Editing a nanobody against an archaeal ABM domain protein

The starting design was a 117-residue nanobody whose CDR loops lay across a helical patch, a loop and a strand of an ABM domain-containing protein from Candidatus Heimdallarchaeota archaeon LC_3.

Target: MVHITISYSVEDYDKWNSTFNFHSETRKKAGCLSATVYVNPDDRNSLNILFEWDSKENFNKFLSNPELKEGMAKSGLTSQPTIKFWDLHKE

Starting binder: EVQLVESGGGLVQPGGSLRLSCVGSGRISDVLFMGWYRQAPGQEPEFLARILGETSTHYADSVKGRFTISRDLAKSTVYLQMDYLKPEDTAVYYCNAYILLGQSNAWGQGTQVTVSS

Computed backbone of the complex, before any changes:
Amino acid sequence: MVHITISYSVEDYDKWNSTFNFHSETRKKAGCLSATVYVNPDDRNSLNILFEWDSKENFNKFLSNPELKEGMAKSGLTSQPTIKFWDLHKE
Amino acid sequence: EVQLVESGGGLVQPGGSLRLSCVGSGRISDVLFMGWYRQAPGQEPEFLARILGETSTHYADSVKGRFTISRDLAKSTVYLQMDYLKPEDTAVYYCNAYILLGQSNAWGQGTQVTVSS
């Protein structure tokens, strides 16, 4: 299991959200375990998505999926995504 | 690997127009965004426009309404139509391709645009 954040901006949150939710089953079949969407409180078109995936390999494979590129075009991305991998900090 | 080659730069009078072209080769199917940047001597590079797919475009405020990005997917070519050019548009213009897997950028060699009487 890997923890991932992906940040980017979109033209219109509601358009993005509809497209994102439409593809939730496709992400699940690819290995996505959970997705939590955060928005910038000063600009709701600025997004940060916290993902859990079953593996880094399956996540990277999903990034190469042509359906993802089509979905990103339809969802109205306006910036290059920033992707970071994280470990859960335990205290 | 993705390789990019720009063309269409040159000398133009204020108020004139130019159309830049960028031809991509190599692993073009890996590219998420195509875009244009410019850099004048002694300045930071400036984002101008990017395109995702055929019609999803985004522009910097400084060029909105004057510059238009478009692409021909069959030719792996991206265009920048520049209208109502001003002396401050003088710069080297760079084509850019962003690849999501690995979060990497490919850059062309640049093409000079000079706006002067």

With each chain numbered sequentially, binder L32, L52, L100 and L101 covered the target's helical region, including L63, M72 and A73, while binder S29 made a backbone hydrogen bond to target K69. Binder F33, R50, H58 and Y98 lined the target loop from L77 to P81, and binder Q103 hydrogen-bonded to the strand backbone at target I83. All structures and binding effects here were computed, and would need experiments to confirm them.

1. Under Y98F and N105H, predicted affinity moved upward. Losing the tyrosine hydroxyl removed a hydrogen bond to the target P81 backbone, but the ring stayed against Q80 and P81. Binder position 105 grazed target Q80 before and after. The hydroxyl looked dispensable, though neither edit could be credited alone. Both entered the parent sequence, the best design so far.

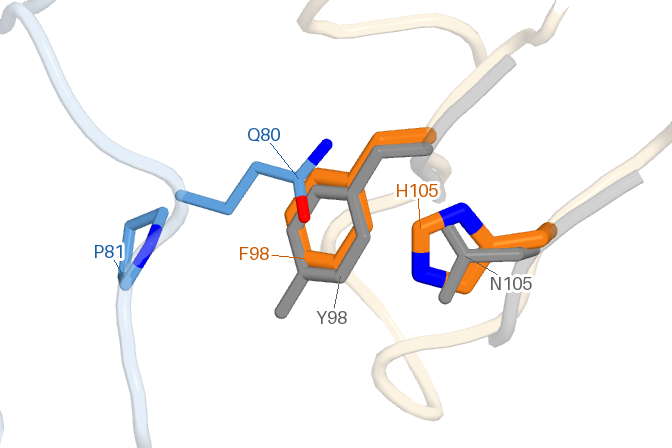
Y98F and N105H beside target Q80 and P81, with old side chains gray, new ones orange and target residues blue. Throughout, dashed lines are the polar contacts of just the one model drawn; a bond that most other predictions lack is treated as absent in the text.

2. The S29R, F98L mutant was modelled as a far weaker binder than the parent sequence. It had no reliable placement on the target. Removing the flat ring from target Q80 and P81 may have hurt, as may putting a positive charge near target K69.

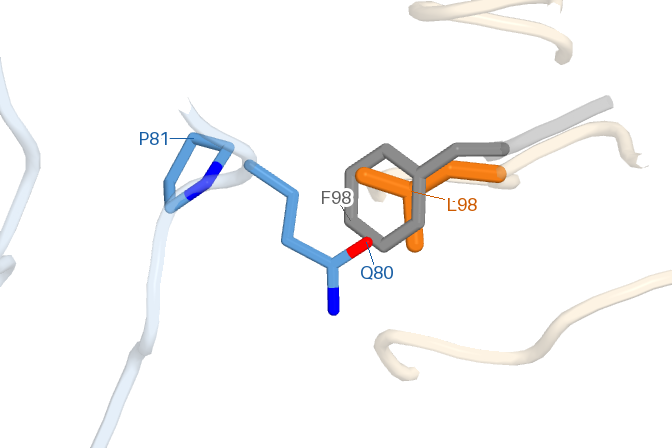
F98L beside target Q80 and P81.

3. With S56L and H105P, binding was expected to fall far below the parent sequence. The old residues only brushed the target, S56 at E11, G76 and L77, and H105 at Q80. No dependable complex emerged, perhaps because proline restricted the CDR3 backbone or leucine fitted poorly.

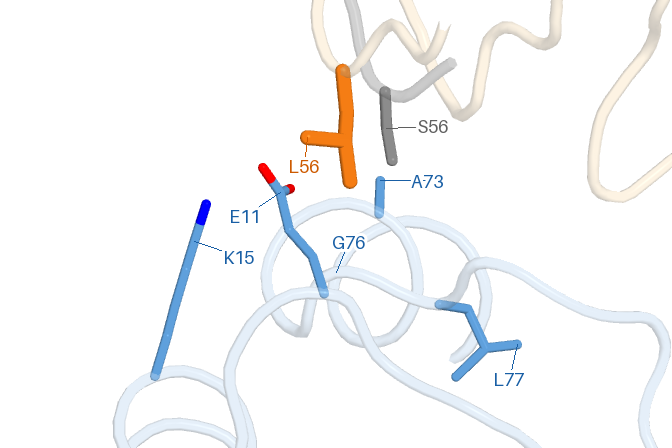
S56L near target E11, G76 and L77.

4. So here was the deal with L32G: it was predicted to bind worse. Leucine had rested against target K69, M72 and P81, whereas glycine kept no lasting contact. This single edit suggested that the largely nonpolar patch needed a side chain covering it.

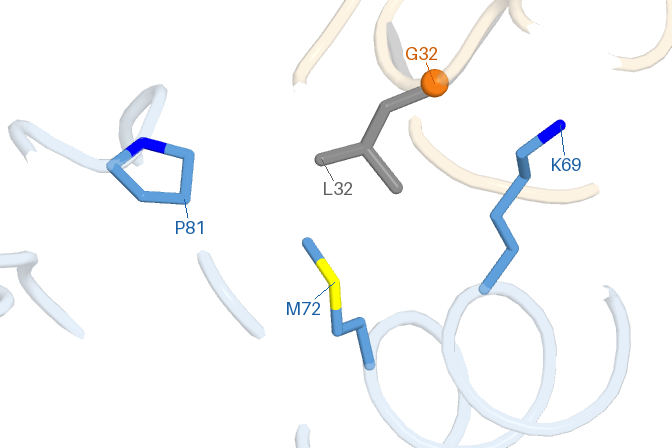
L32G facing target K69, M72 and P81.

5. Under S56T, N96V and L101Y, computed affinity dropped sharply. Binder L101 had leaned on target N60, while S56 and N96 made only glancing contacts, the latter with target Q80. The mutant could not be placed with confidence, leaving the responsible edit unknown.

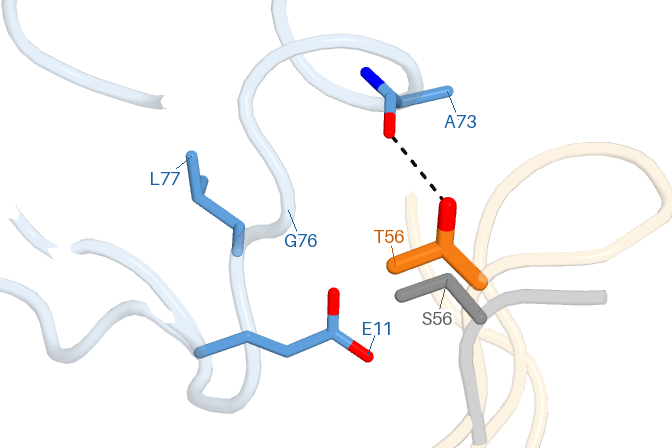
S56T near target E11, A73, G76 and L77.

6. Modelled with the target, the R50V, L101D mutant seemed a weaker binder. It also sat differently. Arginine's hydrogen bond to the target T78 backbone gave way to a valine contact with Q80, and aspartate did not keep leucine's hold on target N60. Valine's side chain cannot donate a hydrogen bond, which plausibly contributed.

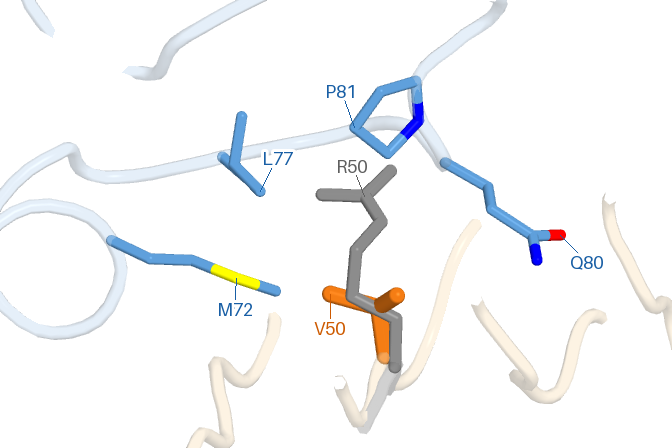
R50V near target L77 and Q80, with the old binder laid onto the new pose.

7. Once L32Y and S56R were in, binding was expected to decrease relative to the parent sequence. R56 formed a salt bridge with target E11, bonded to the A73 backbone and met G76, but sat near positively charged K15. Meanwhile binder Y32 lost target P81, and binder L100 lost target M72. Repulsion and lost nonpolar contact may have outweighed the new bonds.

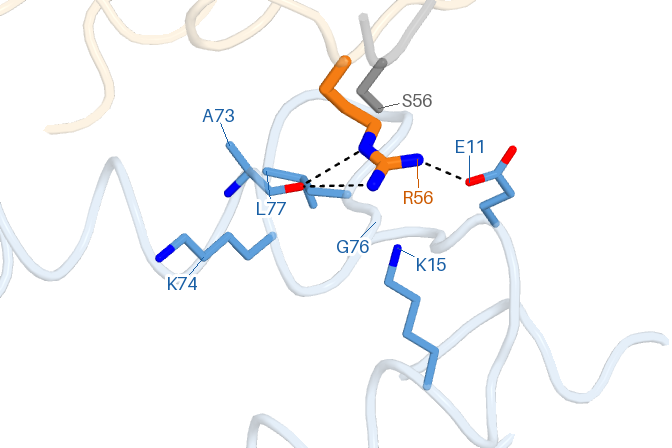
S56R among target E11, K15, A73 and G76.

8. As for L32F, it was predicted to bind about the same. The ring kept target K69, M72 and P81 and added L77. Other contacts appeared, including binder L52 with target K69, but binder S29, F98 and L100 lost their links to target K69, P81 and M72 respectively. The trade apparently evened out, and leucine stayed.

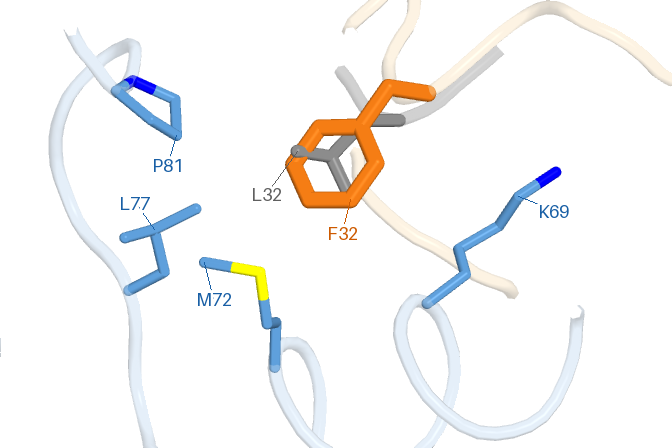
L32F beside target K69, M72, L77 and P81.

9. Under R50H, predicted affinity rose. Histidine preserved the hydrogen bond to the target T78 backbone and also settled against S79, although binder F33 lost target L77. A compact ring that could still hydrogen-bond seemed to suit this loop better than long, flexible arginine. R50H joined the parent sequence.

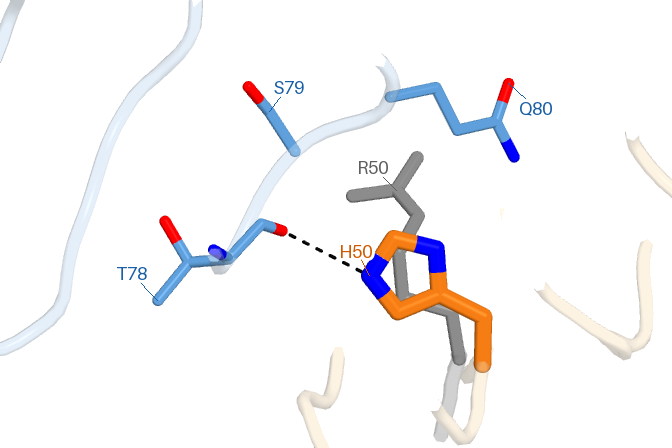
R50H beside target T78, S79 and Q80.

10. The H50R, H58Y mutant appeared weaker in the modelled complex. Arginine kept the target T78 bond but gave up S79, while binder F33 regained target L77. Tyrosine lay against target T78 as histidine had. Undoing the previous edit probably explained the decline, leaving the effect of H58Y unresolved.

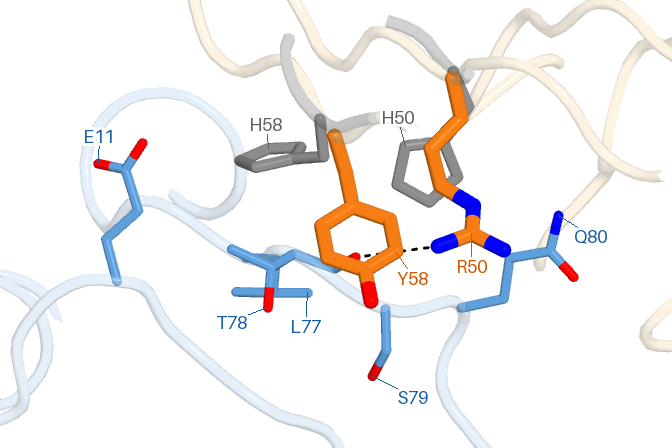
H50R and H58Y near target L77, T78 and S79.

11. With F33M, binding was expected to stay level with the parent sequence. Methionine kept target Q80 but lost S79, and binder H50 lost its bond to target T78. An aromatic ring seemed unnecessary at this position, but the edit was not carried forward from this mutant.

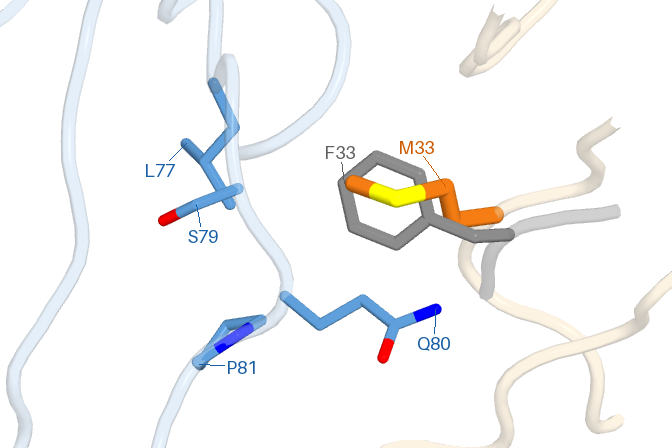
F33M beside target L77, S79 and Q80.

12. The story with S104T and H105N was weaker predicted binding. Binder position 104 had no stable target contact either way, while N105 gained a hydrogen bond to target Q80. Binder H50 shifted its bond from the target T78 backbone to that of L77, and its packing from S79 to T78. Binder S56 also bonded to the target A73 backbone. These contacts did not explain the decline.

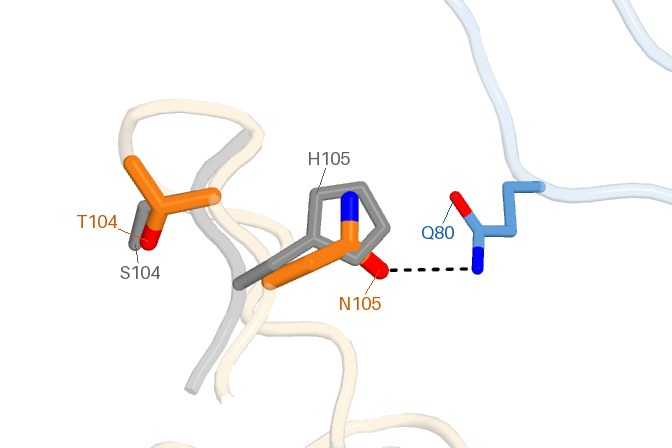
H105N and S104T with target Q80.

13. Under D30G and L32P, computed affinity fell steeply. D30 had only skimmed target K69, but L32 had covered K69, M72 and P81. No trustworthy arrangement was found, possibly because flexible glycine and rigid proline reshaped CDR1 while removing a useful leucine.

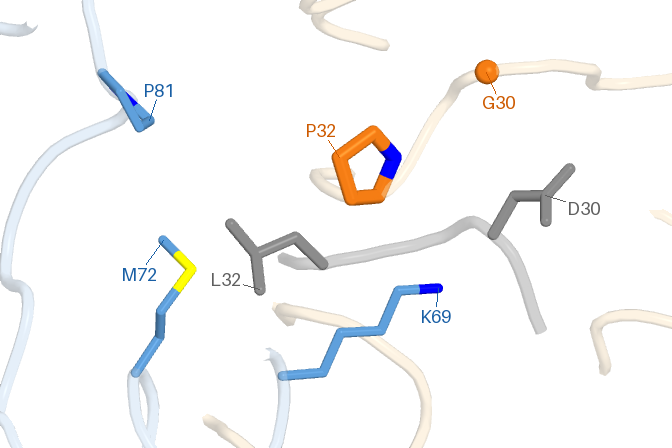
L32P and D30G near target K69, M72 and P81.

14. The L52F, G53K, L101R mutant was modelled as much weaker. Binder L52 had contacted target A73 and L77, G53 had grazed A73, and binder L101 had met target N60 and L63. Added bulk and positive charge may have suited these uncharged surfaces poorly, but the complex was too uncertain to tell.

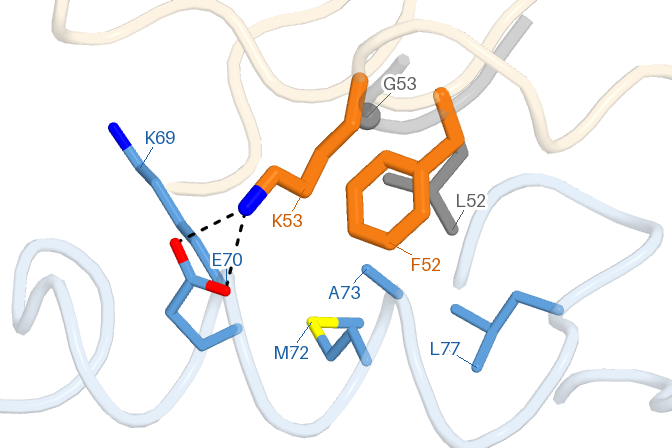
L52F and G53K near target K69, A73 and L77.

15. Once V31I and H105N were introduced, binding was expected to decrease greatly. Isoleucine brushed target K69 just as valine had. Binder N105 bonded to target Q80, and binder H50 and S56 rearranged as in mutant 12. The contacts offered no clear reason for so large a loss.

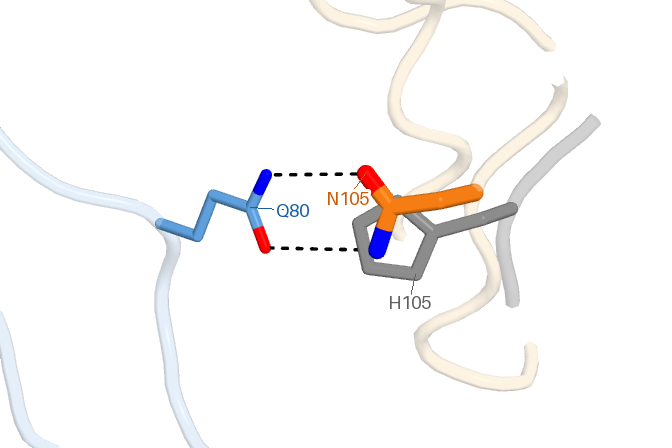
H105N beside target Q80.

16. For S29P, F33D and L100F, the prediction was far worse binding. No convincing complex remained. Proline could have disturbed the backbone bond to target K69, aspartate put charge where a ring had met target S79 and Q80, and phenylalanine may have crowded leucine's place among target L63, M72, P81 and I83.

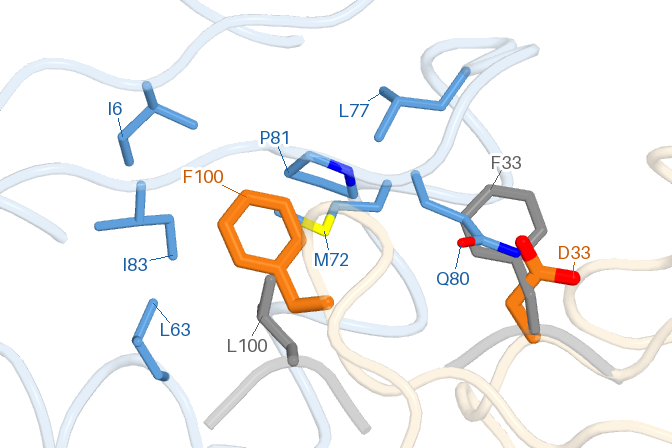
L100F and F33D near target L63, M72, Q80 and I83, with the mutant laid onto the earlier design's pose.

17. Under F33M, T55D and H105N, predicted affinity moved upward. Methionine exchanged target S79 for L77 while keeping Q80, and binder position 55 still made no steady contact. Binder N105 bonded to target Q80, with binder H50 and S56 rearranged as in mutants 12 and 15, so those bonds alone could not explain the gain. Since F33M alone had been neutral, the edits may have cooperated, or D55 may have acted indirectly. All three entered the parent sequence.

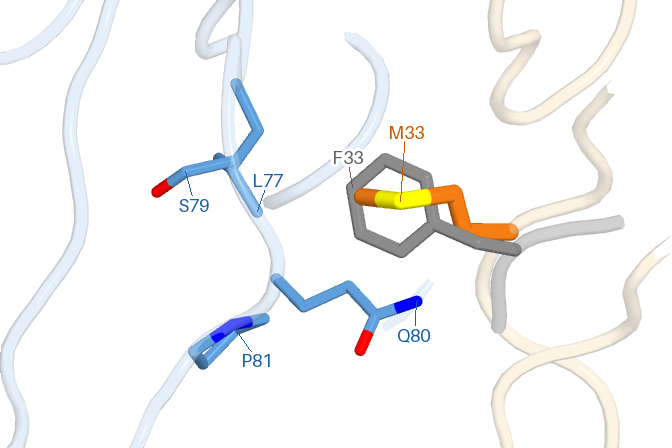
F33M with target L77, S79, Q80 and P81.

18. The L52M, F98Q, L100V mutant looked far weaker when modelled. Its position on the target was unresolved. The edits changed the leucine against target A73 and L77, removed the ring over Q80 and P81, and shortened the side chain reaching L63, P81 and I83, plausibly eroding the nonpolar fit.

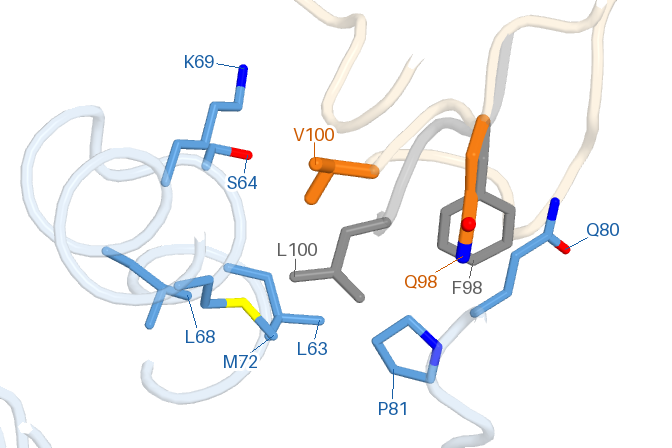
L100V and F98Q near target L63, Q80 and P81, with the mutant laid onto the earlier design's pose.

19. With L32M and S56F, binding was expected to drop below the parent sequence. Methionine kept target M72 and P81 but lost K69, which gained a backbone bond with binder V31. Phenylalanine reached target E11 and G76 but gave up serine's bond to A73, and binder L52 lost target L77. Either edit could have been responsible.

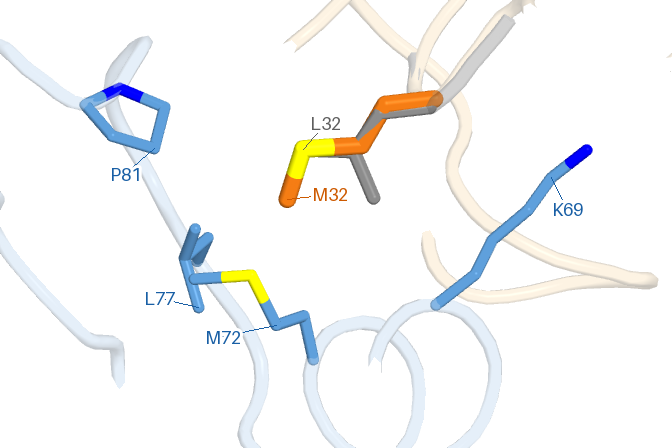
L32M beside target K69, M72 and P81.

The best design was mutant 17, predicted to bind far better than the start. It carried F33M, R50H, T55D and Y98F, with position 105 back at its original asparagine.

Final binder: EVQLVESGGGLVQPGGSLRLSCVGSGRISDVLMMGWYRQAPGQEPEFLAHILGEDSTHYADSVKGRFTISRDLAKSTVYLQMDYLKPEDTAVYYCNAFILLGQSNAWGQGTQVTVSS

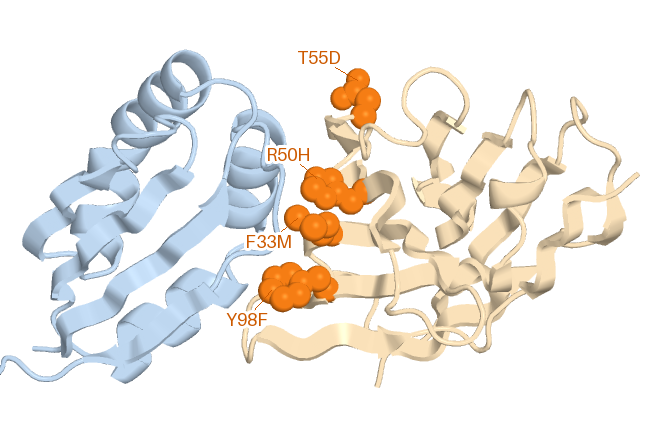
The whole final complex, with the target pale blue, the binder pale orange and the F33M, R50H, T55D and Y98F side chains as orange spheres.

For this target, the predictions favored nonpolar cover around P81 and the neighboring helical surface. That meant leucine or phenylalanine at binder position 32, a ring at 98, and leucines retained at 52, 100 and 101, although those last four positions were never edited alone. Along the target's L77 to Q80 loop, they favored compact, hydrogen-bonding histidine at binder position 50, and methionine at 33 in combination with D55 and N105. Polar side chains completed the final interface: binder S56 and Q103 bonded to the target backbone at A73 and I83, and binder N96 and N105 to target Q80.

The predictions argued against stripping the side chain from binder position 32. With less certainty, because the edits came in groups, they also disfavored new prolines in the CDRs, bulky residues at 56 and charges replacing nonpolar contact residues. Extra hydrogen bonds or a salt bridge were no guarantee of better predicted binding.